The starting design is a 120-residue nanobody that sits across a short helix and neighbouring loops of a thioredoxin (a thiol reductase) from Bacillales. Every structure and binding effect described here is computed, and none has been tested at the bench.

Target sequence: MTTSTRIESRDSFKETIQTETPVAVEFSAGWCPDCRRLDMFMDDVLNHFDNLPLHKVDTEQLPDITSEQEVMGIPSILVFQNGEKIGHLHSADAKTPDQVSEFFSKYY

Starting nanobody: EVQLLESGGGEVQPGGSLRLSCAASGFTYEIPFSSWYRQAPGKQREWVSVIASSGTTSYAESVKGRFTISRDNAKNTLYLQMSSLRAEDTAVYYCAKQVRDSGNPLKAYWGQGTLVTVKP

Co-folded model of the target and the binder:
């Protein structure tokens, strides 16, 4: 069992981000080597944050959400609260566990 | 070198039509999707439309039914057909192409923009 849930529709995305507590969403693709590297260390990062729920969007399955949220590289991690994007970790800054942990610490 | 050049902007009366073009050159990467954005004076840039490599399209609610995104892969050109134009459509329009780079997964390239003015 994973601690993440794949978002497969625009409607599900809208529902997922409408929470009072911050929600994290990873934008990725299966062909993406950097995305796989991120996935390899993400469990350790999430354990540090009480296994915060991480949702995933496949950028090629949901290009409308990807372009609407201005995701310009993958993997990217966005944080939402009450339907608004409050955090955006660009792929250039999502290379190490420390970088991702520091980002999450701003919201969790 | 990778270049995106927008054209087709100009002045138009309310209710009028324009077709924007975005000519791409120098791309050697796969392009999973291409998008149009716009930025009105004093406003944040907003998403307008996307077309995926599959041909699937999506639109911002504010333009749905009035704008059509399309492409001609033989000419490496992205289009935005705009009709029933309104004053609030006045903006600089930008095309963007997100690419799959084997050394860098998803990257975006932007054009310099073309101005659309809908006269009041």
């Amino acid at each position: 069992m994973t601690t993440s849930t794949r978002i497969e529709s625009r409607d599900s995305f809208k529902e997922t981000i409408q929470t009072e507590t911050p929600v994290a969403v990873e934008f990725s693709a299966g062909w993406c080597p950097d995305c796989r590297r991120l996935d390899m260390f993400m469990d350790d990062v999430l354990n540090h944050f009480d296994n915060l729920p991480l949702h995933k969007v496949d950028t090629e399955q949901l290009p409308d959400i990807t372009s609407e949220q201005e995701v310009m590289g993958i993997p990217s991690i966005l944080v939402f609260q009450n339907g608004e994007k409050i955090g955006h970790l660009h792929s250039a800054d999502a290379k190490t566990p420390d970088q991702v942990s520091e980002f999450f610490s701003k919201y969790y | 070198e990778v270049q995106l050049l927008e054209s087709g902007g100009g002045e138009v009366q309310p209710g009028g039509s324009l077709r924007l073009s975005c000519a791409a050159s120098g791309f050697t990467y796969e392009i999973p999707f291409s998008s149009w954005y716009r930025q009105a004076p004093g406003k944040q840039r907003e998403w307008v439309s996307v077309i995926a490599s599959s041909g699937t399209t999506s639109y911002a609610e504010s333009v749905k039914g009035r704008f059509t995104i399309s492409r001609d892969n033989a000419k490496n050109t992205l289009y935005l057909q705009m009709s029933s134009l309104r004053a609030e459509d006045t903006a600089v329009y930008y095309c963007a192409k997100q690419v799959r780079d084997s050394g860098n997964p998803l990257k975006a390239y932007w054009g310099q923009g073309t101005l659309v003015t809908v006269k009041p």

Numbering is sequential along each chain, with no antibody scheme. The binder's Phe33, Ser35, Tyr37, Trp47, Val50 and Ser58 cover the target helix from Pro63 to Glu68, and its Arg45 forms a salt bridge with target Glu70. CDR3 lies over the target loops carrying Trp31, Met72 and Ile74.

Round 1: once Arg100→Lys and Pro105→Ser are made in CDR3, the binder is predicted to grip about as tightly as before. Lysine keeps arginine's packing against target Trp31 and its salt bridge to Glu60. Serine gives up proline's close fit against target Trp31, Cys32 and Ile74. The start remains the working design.

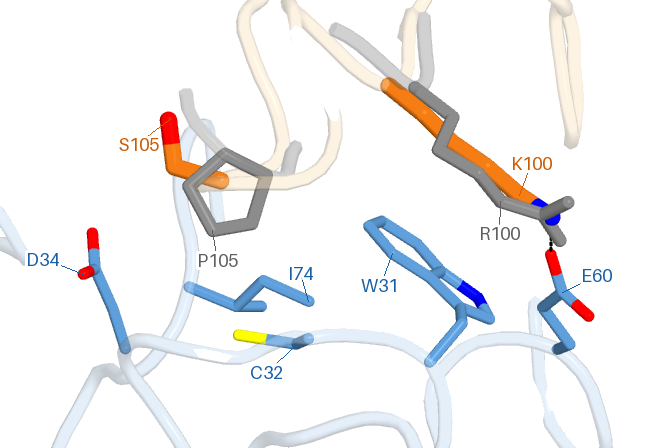
Pro105→Ser and Arg100→Lys near target Trp31, Glu60 and Ile74, with old side chains gray, new ones orange and target residues blue. Here and below, any dashes link polar atoms that lie close in one sampled model; a bond that most other predictions lack is treated as absent in the text.

Round 2: under Pro32→Leu in CDR1, modelled binding is far better. Proline rests against target Glu60 while leucine only grazes it, so direct contact doesn't explain the gain. Removing proline's backbone constraint may let the loop settle differently, and binder Phe33 does now reach target Ser67. Leu32 joins the working design.

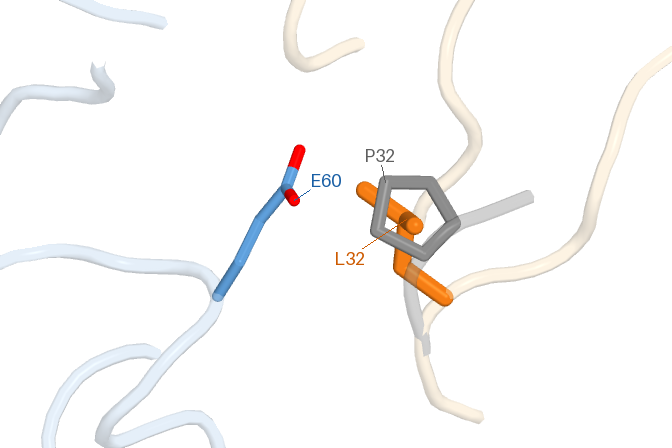
Pro32→Leu beside target Glu60.

Round 3: Ala108→Glu in CDR3, set against the working design, is computed to be far weaker. Alanine lies against target Met72, whereas the variant cannot be placed reliably. A larger, charged group probably suits this nonpolar spot poorly, and Ala108 stays.

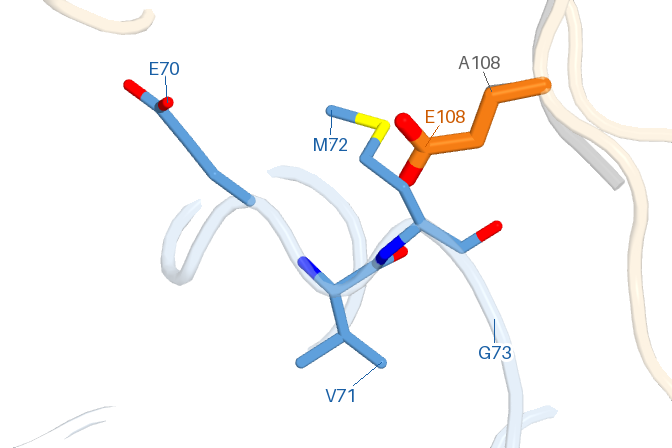
Ala108→Glu, overlaid on the earlier pose, near target Glu70, Val71 and Met72.

Round 4: of the working design and a variant with Ser102→Thr and Leu106→Lys in CDR3, the better predicted binder is the working design, by far. Ser102 only brushes target Trp31, but Leu106 nestles against target Thr59 and the stretch from Val71 to Ile74. The variant finds no convincing binding mode and is dropped. Burying lysine's charge is the likelier cause, though the replacements aren't separated.

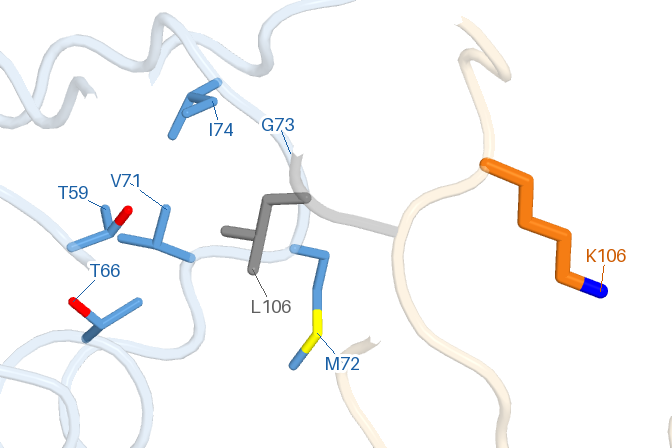
Leu106→Lys, overlaid on the earlier pose, near target Thr59, Met72 and Ile74.

Round 5: with the working design as baseline, Ser35→Asn in CDR1 plus Leu106→Met raises predicted affinity. Asparagine keeps serine's hydrogen bond to target Ser67. Methionine, nonpolar and flexible, still covers target Val71 to Ile74 but leaves Thr59, while binder Phe33 shifts onto target Thr59 and Glu60. Neither replacement can take sole credit, and both carry forward.

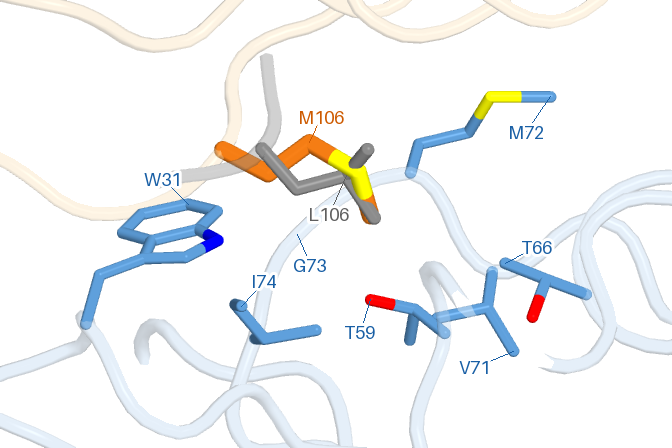
Leu106→Met against target Val71, Met72, Gly73 and Ile74.

Round 6: once Ser58→Ala is made in CDR2, the expected grip is about the same. Alanine still touches target Asp64 but loses serine's hydrogen bond to it. That bond seems to be worth little, as is common where water competes. The working design keeps Ser58.

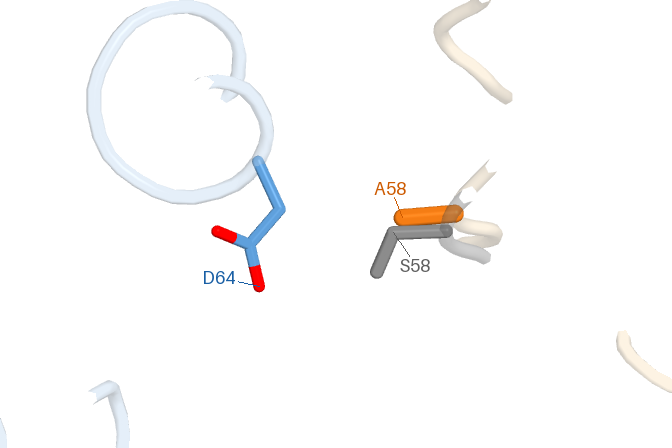
Ser58→Ala beside target Asp64.

Round 7: under Met106→Val, predicted binding is worse. Valine touches target Trp31, Gly73 and Ile74 but no longer Val71 or Met72, and binder Gln98 loses its hydrogen bond to the target's Val71 backbone. A short, branched side chain apparently cannot span this loop, so Met106 stays.

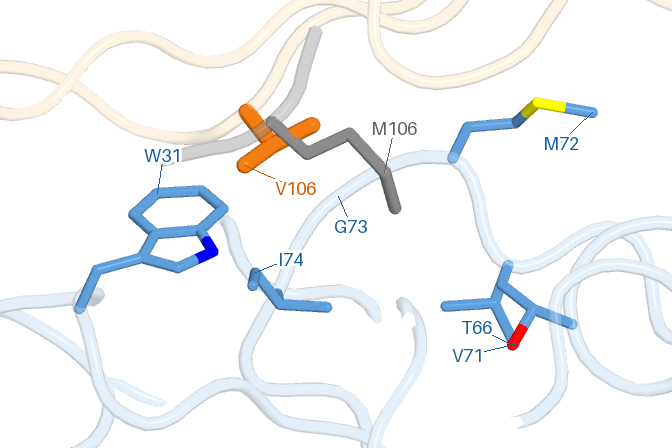
Met106→Val near target Trp31, Val71, Met72 and Ile74.

Round 8: Phe33→Lys in CDR1 with Arg100→Trp, versus the working design, is modelled as far weaker. Phe33 normally lies on target Thr59, Glu60 and Pro63, and Arg100 on target Trp31. The variant sits elsewhere, its lysine by target His48, Phe49 and Tyr108 and its tryptophan by target Asp98 and Glu102. This suggests the pair no longer suits the original site, and neither is kept.

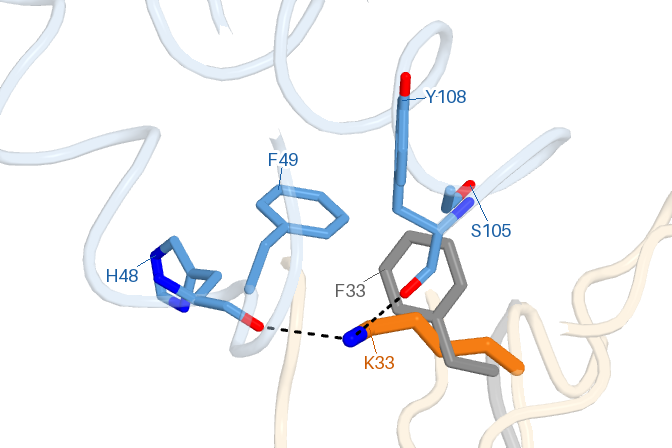
Phe33→Lys near target His48, Phe49 and Tyr108, with the old binder overlaid on the new pose.

Round 9: between the working design and the Leu32→Ile, Arg100→Met variant, the better computed binder is the working design, which stands. Both positions touch target Trp31 before and after. Elsewhere, binder Val50 leaves target Asp64 and binder Gln98 loses its hydrogen bond, hinting at a shift in seating that can't be assigned to either replacement.

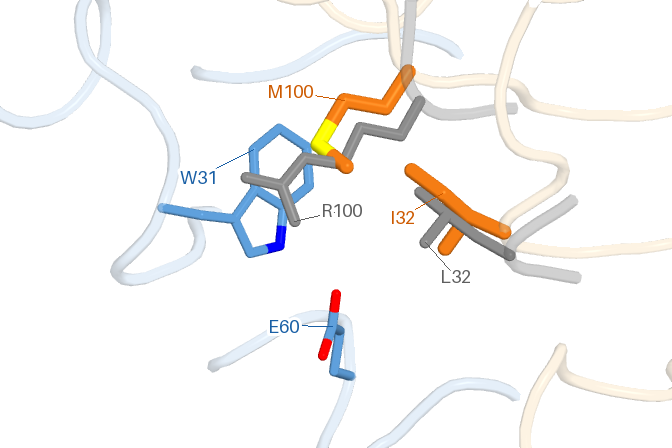
Leu32→Ile and Arg100→Met near target Trp31 and Glu60.

Round 10: relative to the working design, Arg100→Trp alone lowers predicted affinity. Tryptophan lies against target Trp31 as arginine does, but binder Gln98 again loses its bond to target Val71. The bulky ring may disturb how CDR3 sits. Arg100 stays.

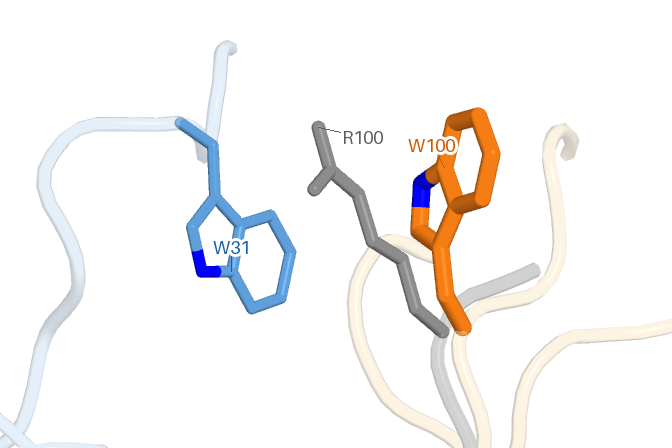
Arg100→Trp beside target Trp31.

Round 11: with Ser58→Pro and Arg100→Gly made, the binder is expected to hold about as tightly as the working design. Proline touches target Asp64 without serine's hydrogen bond, and glycine gives up most of the contact with target Trp31. Unless the two effects cancel, neither original side chain contributes much. The pair isn't adopted.

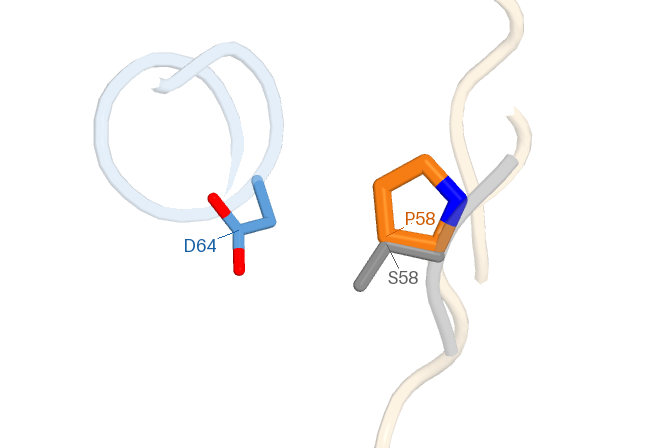
Ser58→Pro beside target Asp64.

Round 12: under Gln98→Tyr in CDR3, computed binding is essentially unaffected. Tyrosine does both of glutamine's jobs, hydrogen bonding to the target's Val71 backbone and leaning on Met72, which probably explains the tie. Gln98 stays.

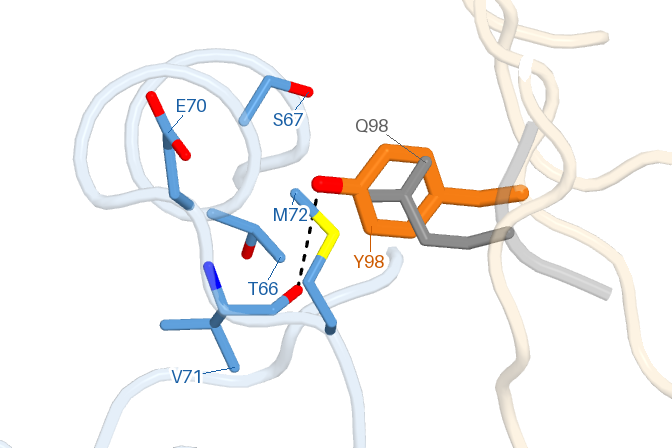
Gln98→Tyr near target Val71 and Met72.

Round 13: Leu32→Asn against the working design comes out weaker in the prediction. By now leucine rests on target Trp31, whereas asparagine only skims Trp31 and Glu60. A polar amide is plausibly a poorer partner for that aromatic ring, and Leu32 is retained.

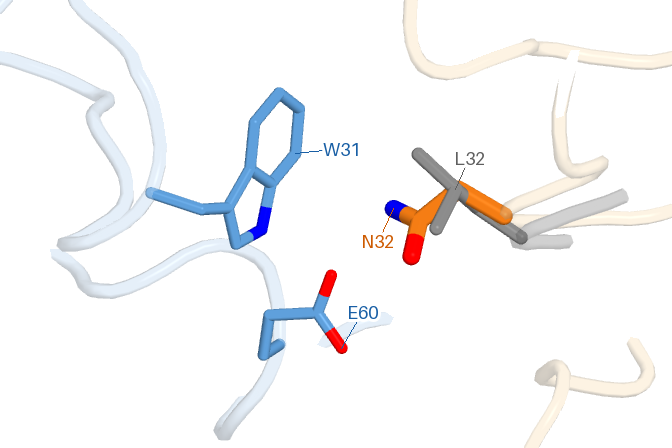
Leu32→Asn near target Trp31 and Glu60.

Round 14: of the working design and its CDR3 variant Lys107→Val, neither is the clearly better predicted binder. Both side chains make only glancing contact with target Met72, so charge and shape seem to matter little here. Lys107 stays.

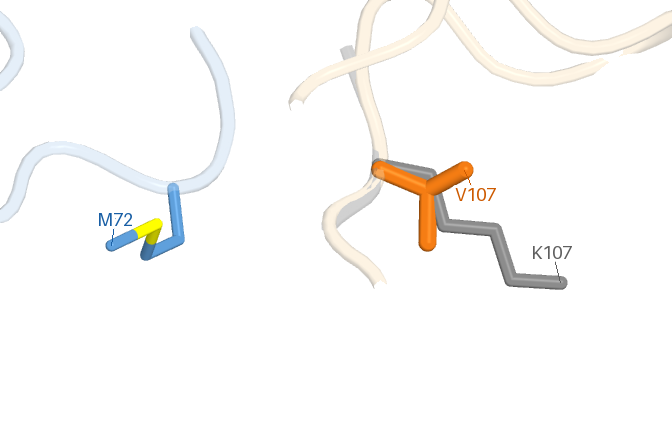
Lys107→Val near target Met72.

Round 15: Asn104→Phe in CDR3 keeps modelled affinity near the working design's baseline. Asparagine hardly reaches target Trp31, and phenylalanine finds no consistent partner, so the added hydrophobic surface appears to go unused. Asn104 remains.

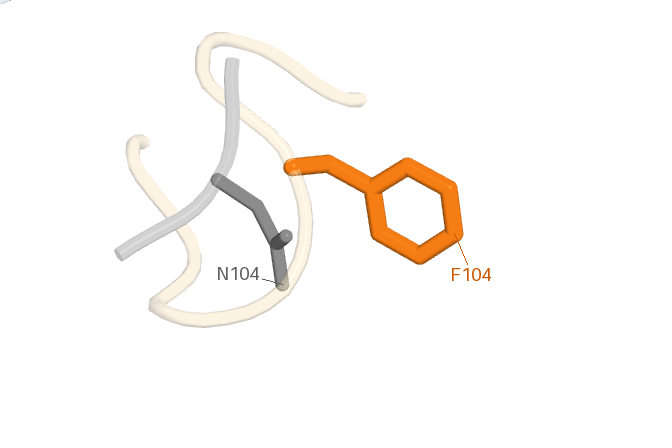
Asn104→Phe, with no target residue close enough to draw.

Round 16: once Met106→Trp and Ala108→Tyr are made, the predicted grip is far looser. Tryptophan meets target Thr59, Thr66 and Ile74 but loses Val71 through Gly73. Tyrosine keeps alanine's contact with target Met72, yet binder Tyr37 and Gln98 both lose theirs, and the Gln98 hydrogen bond goes too. Two large rings probably crowd this loop, and the pair is dropped.

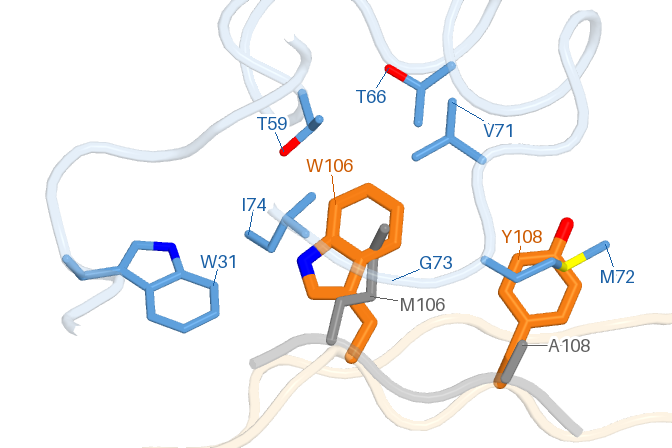
Met106→Trp and Ala108→Tyr near target Thr59, Thr66, Met72 and Ile74.

Round 17: under Phe33→Leu, expected binding is about unchanged. Leucine keeps the contact with target Pro63 and trades Thr59 and Glu60 for Thr66, suggesting that a nonpolar side chain can serve without being aromatic. The working design keeps Phe33.

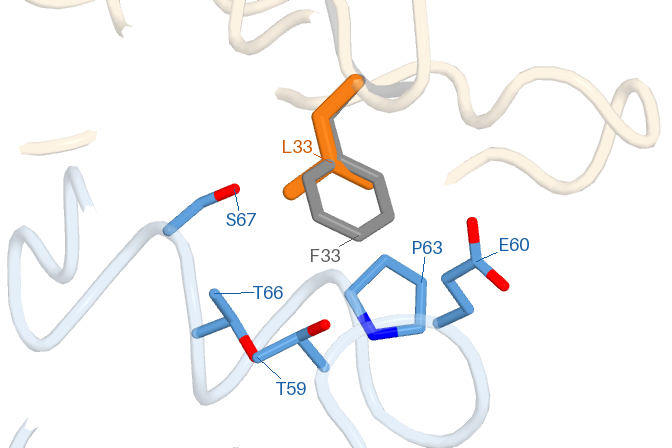
Phe33→Leu near target Thr59, Glu60, Pro63 and Thr66.

Round 18: Pro105→Gln versus the working design is computed to be stronger. Proline sits against target Asp34 and Ile74, and glutamine exchanges that packing for a hydrogen bond to Asp34. Its amide can donate to the carboxylate, which proline cannot do, and that likely accounts for the gain. Gln105 carries forward.

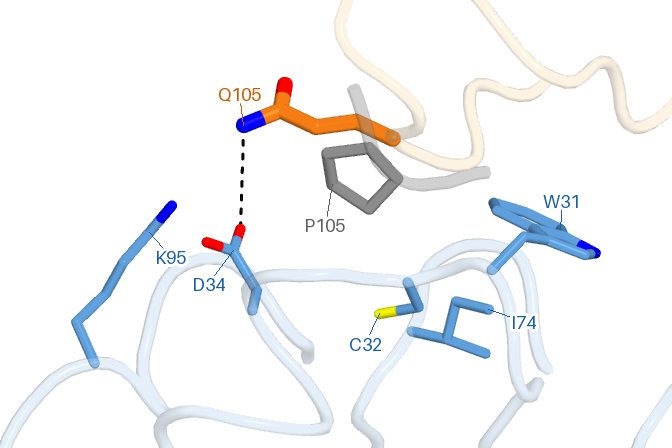
Pro105→Gln near target Asp34 and Ile74.

Round 19: between the working design and the Asn104→Asp, Gln105→Arg variant, the prediction favors neither. Position 104 rests on target Pro33 either way, while arginine only brushes target Trp31 and Asp34. The contacts don't explain why losing glutamine's hydrogen bond costs so little. Neither replacement is kept.

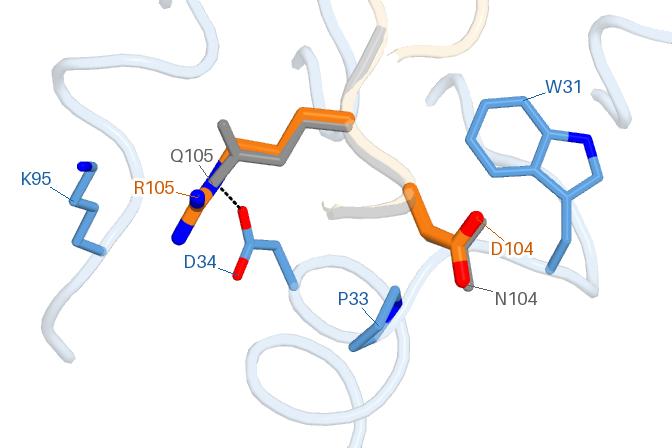
Asn104→Asp and Gln105→Arg near target Trp31, Pro33 and Asp34.

The best design overall is the one from round 18. It carries Pro32→Leu, Ser35→Asn, Pro105→Gln and Leu106→Met, has a confidently modelled interface, and is predicted to bind far better than the start.

Final sequence: EVQLLESGGGEVQPGGSLRLSCAASGFTYEILFSNWYRQAPGKQREWVSVIASSGTTSYAESVKGRFTISRDNAKNTLYLQMSSLRAEDTAVYYCAKQVRDSGNQMKAYWGQGTLVTVKP

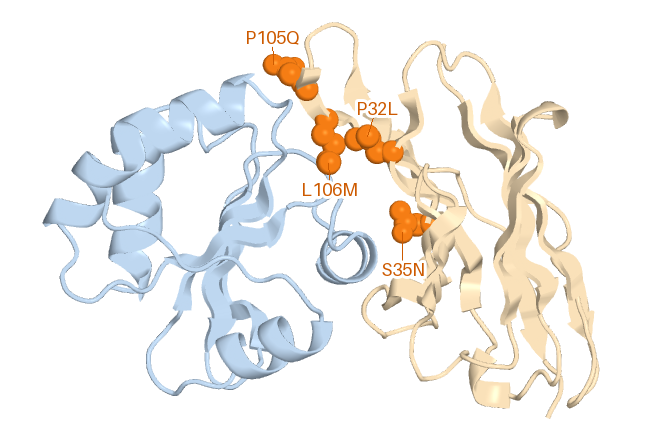
The final complex, with the target pale blue, the binder pale orange and side chains that differ from the start as orange spheres.

For this target, the predictions favor a close, mostly nonpolar fit along its Val71 to Ile74 loop. On the binder, that means a long, flexible hydrophobic residue such as methionine at 106, a small one at 108, and glutamine or tyrosine at 98 to hydrogen bond to the target backbone, with Tyr37 and Trp110 also meeting target Met72. They favor leucine at binder position 32 beside target Trp31, phenylalanine or leucine at 33 over target Pro63, and a hydrogen bond donor such as glutamine at 105 facing target Asp34. Binder Asn35, Trp47 and Val50 hold the helix and Arg45 pairs with target Glu70, though none of these is varied alone.

Binder positions 58, 104 and 107 tolerate the replacements tried. The predictions disfavor proline or asparagine at 32, tryptophan at 100, valine at 106 and glutamate at 108. On the less certain evidence of paired replacements, they also argue against lysine at 33 or 106, and against large rings at 106 and 108 together.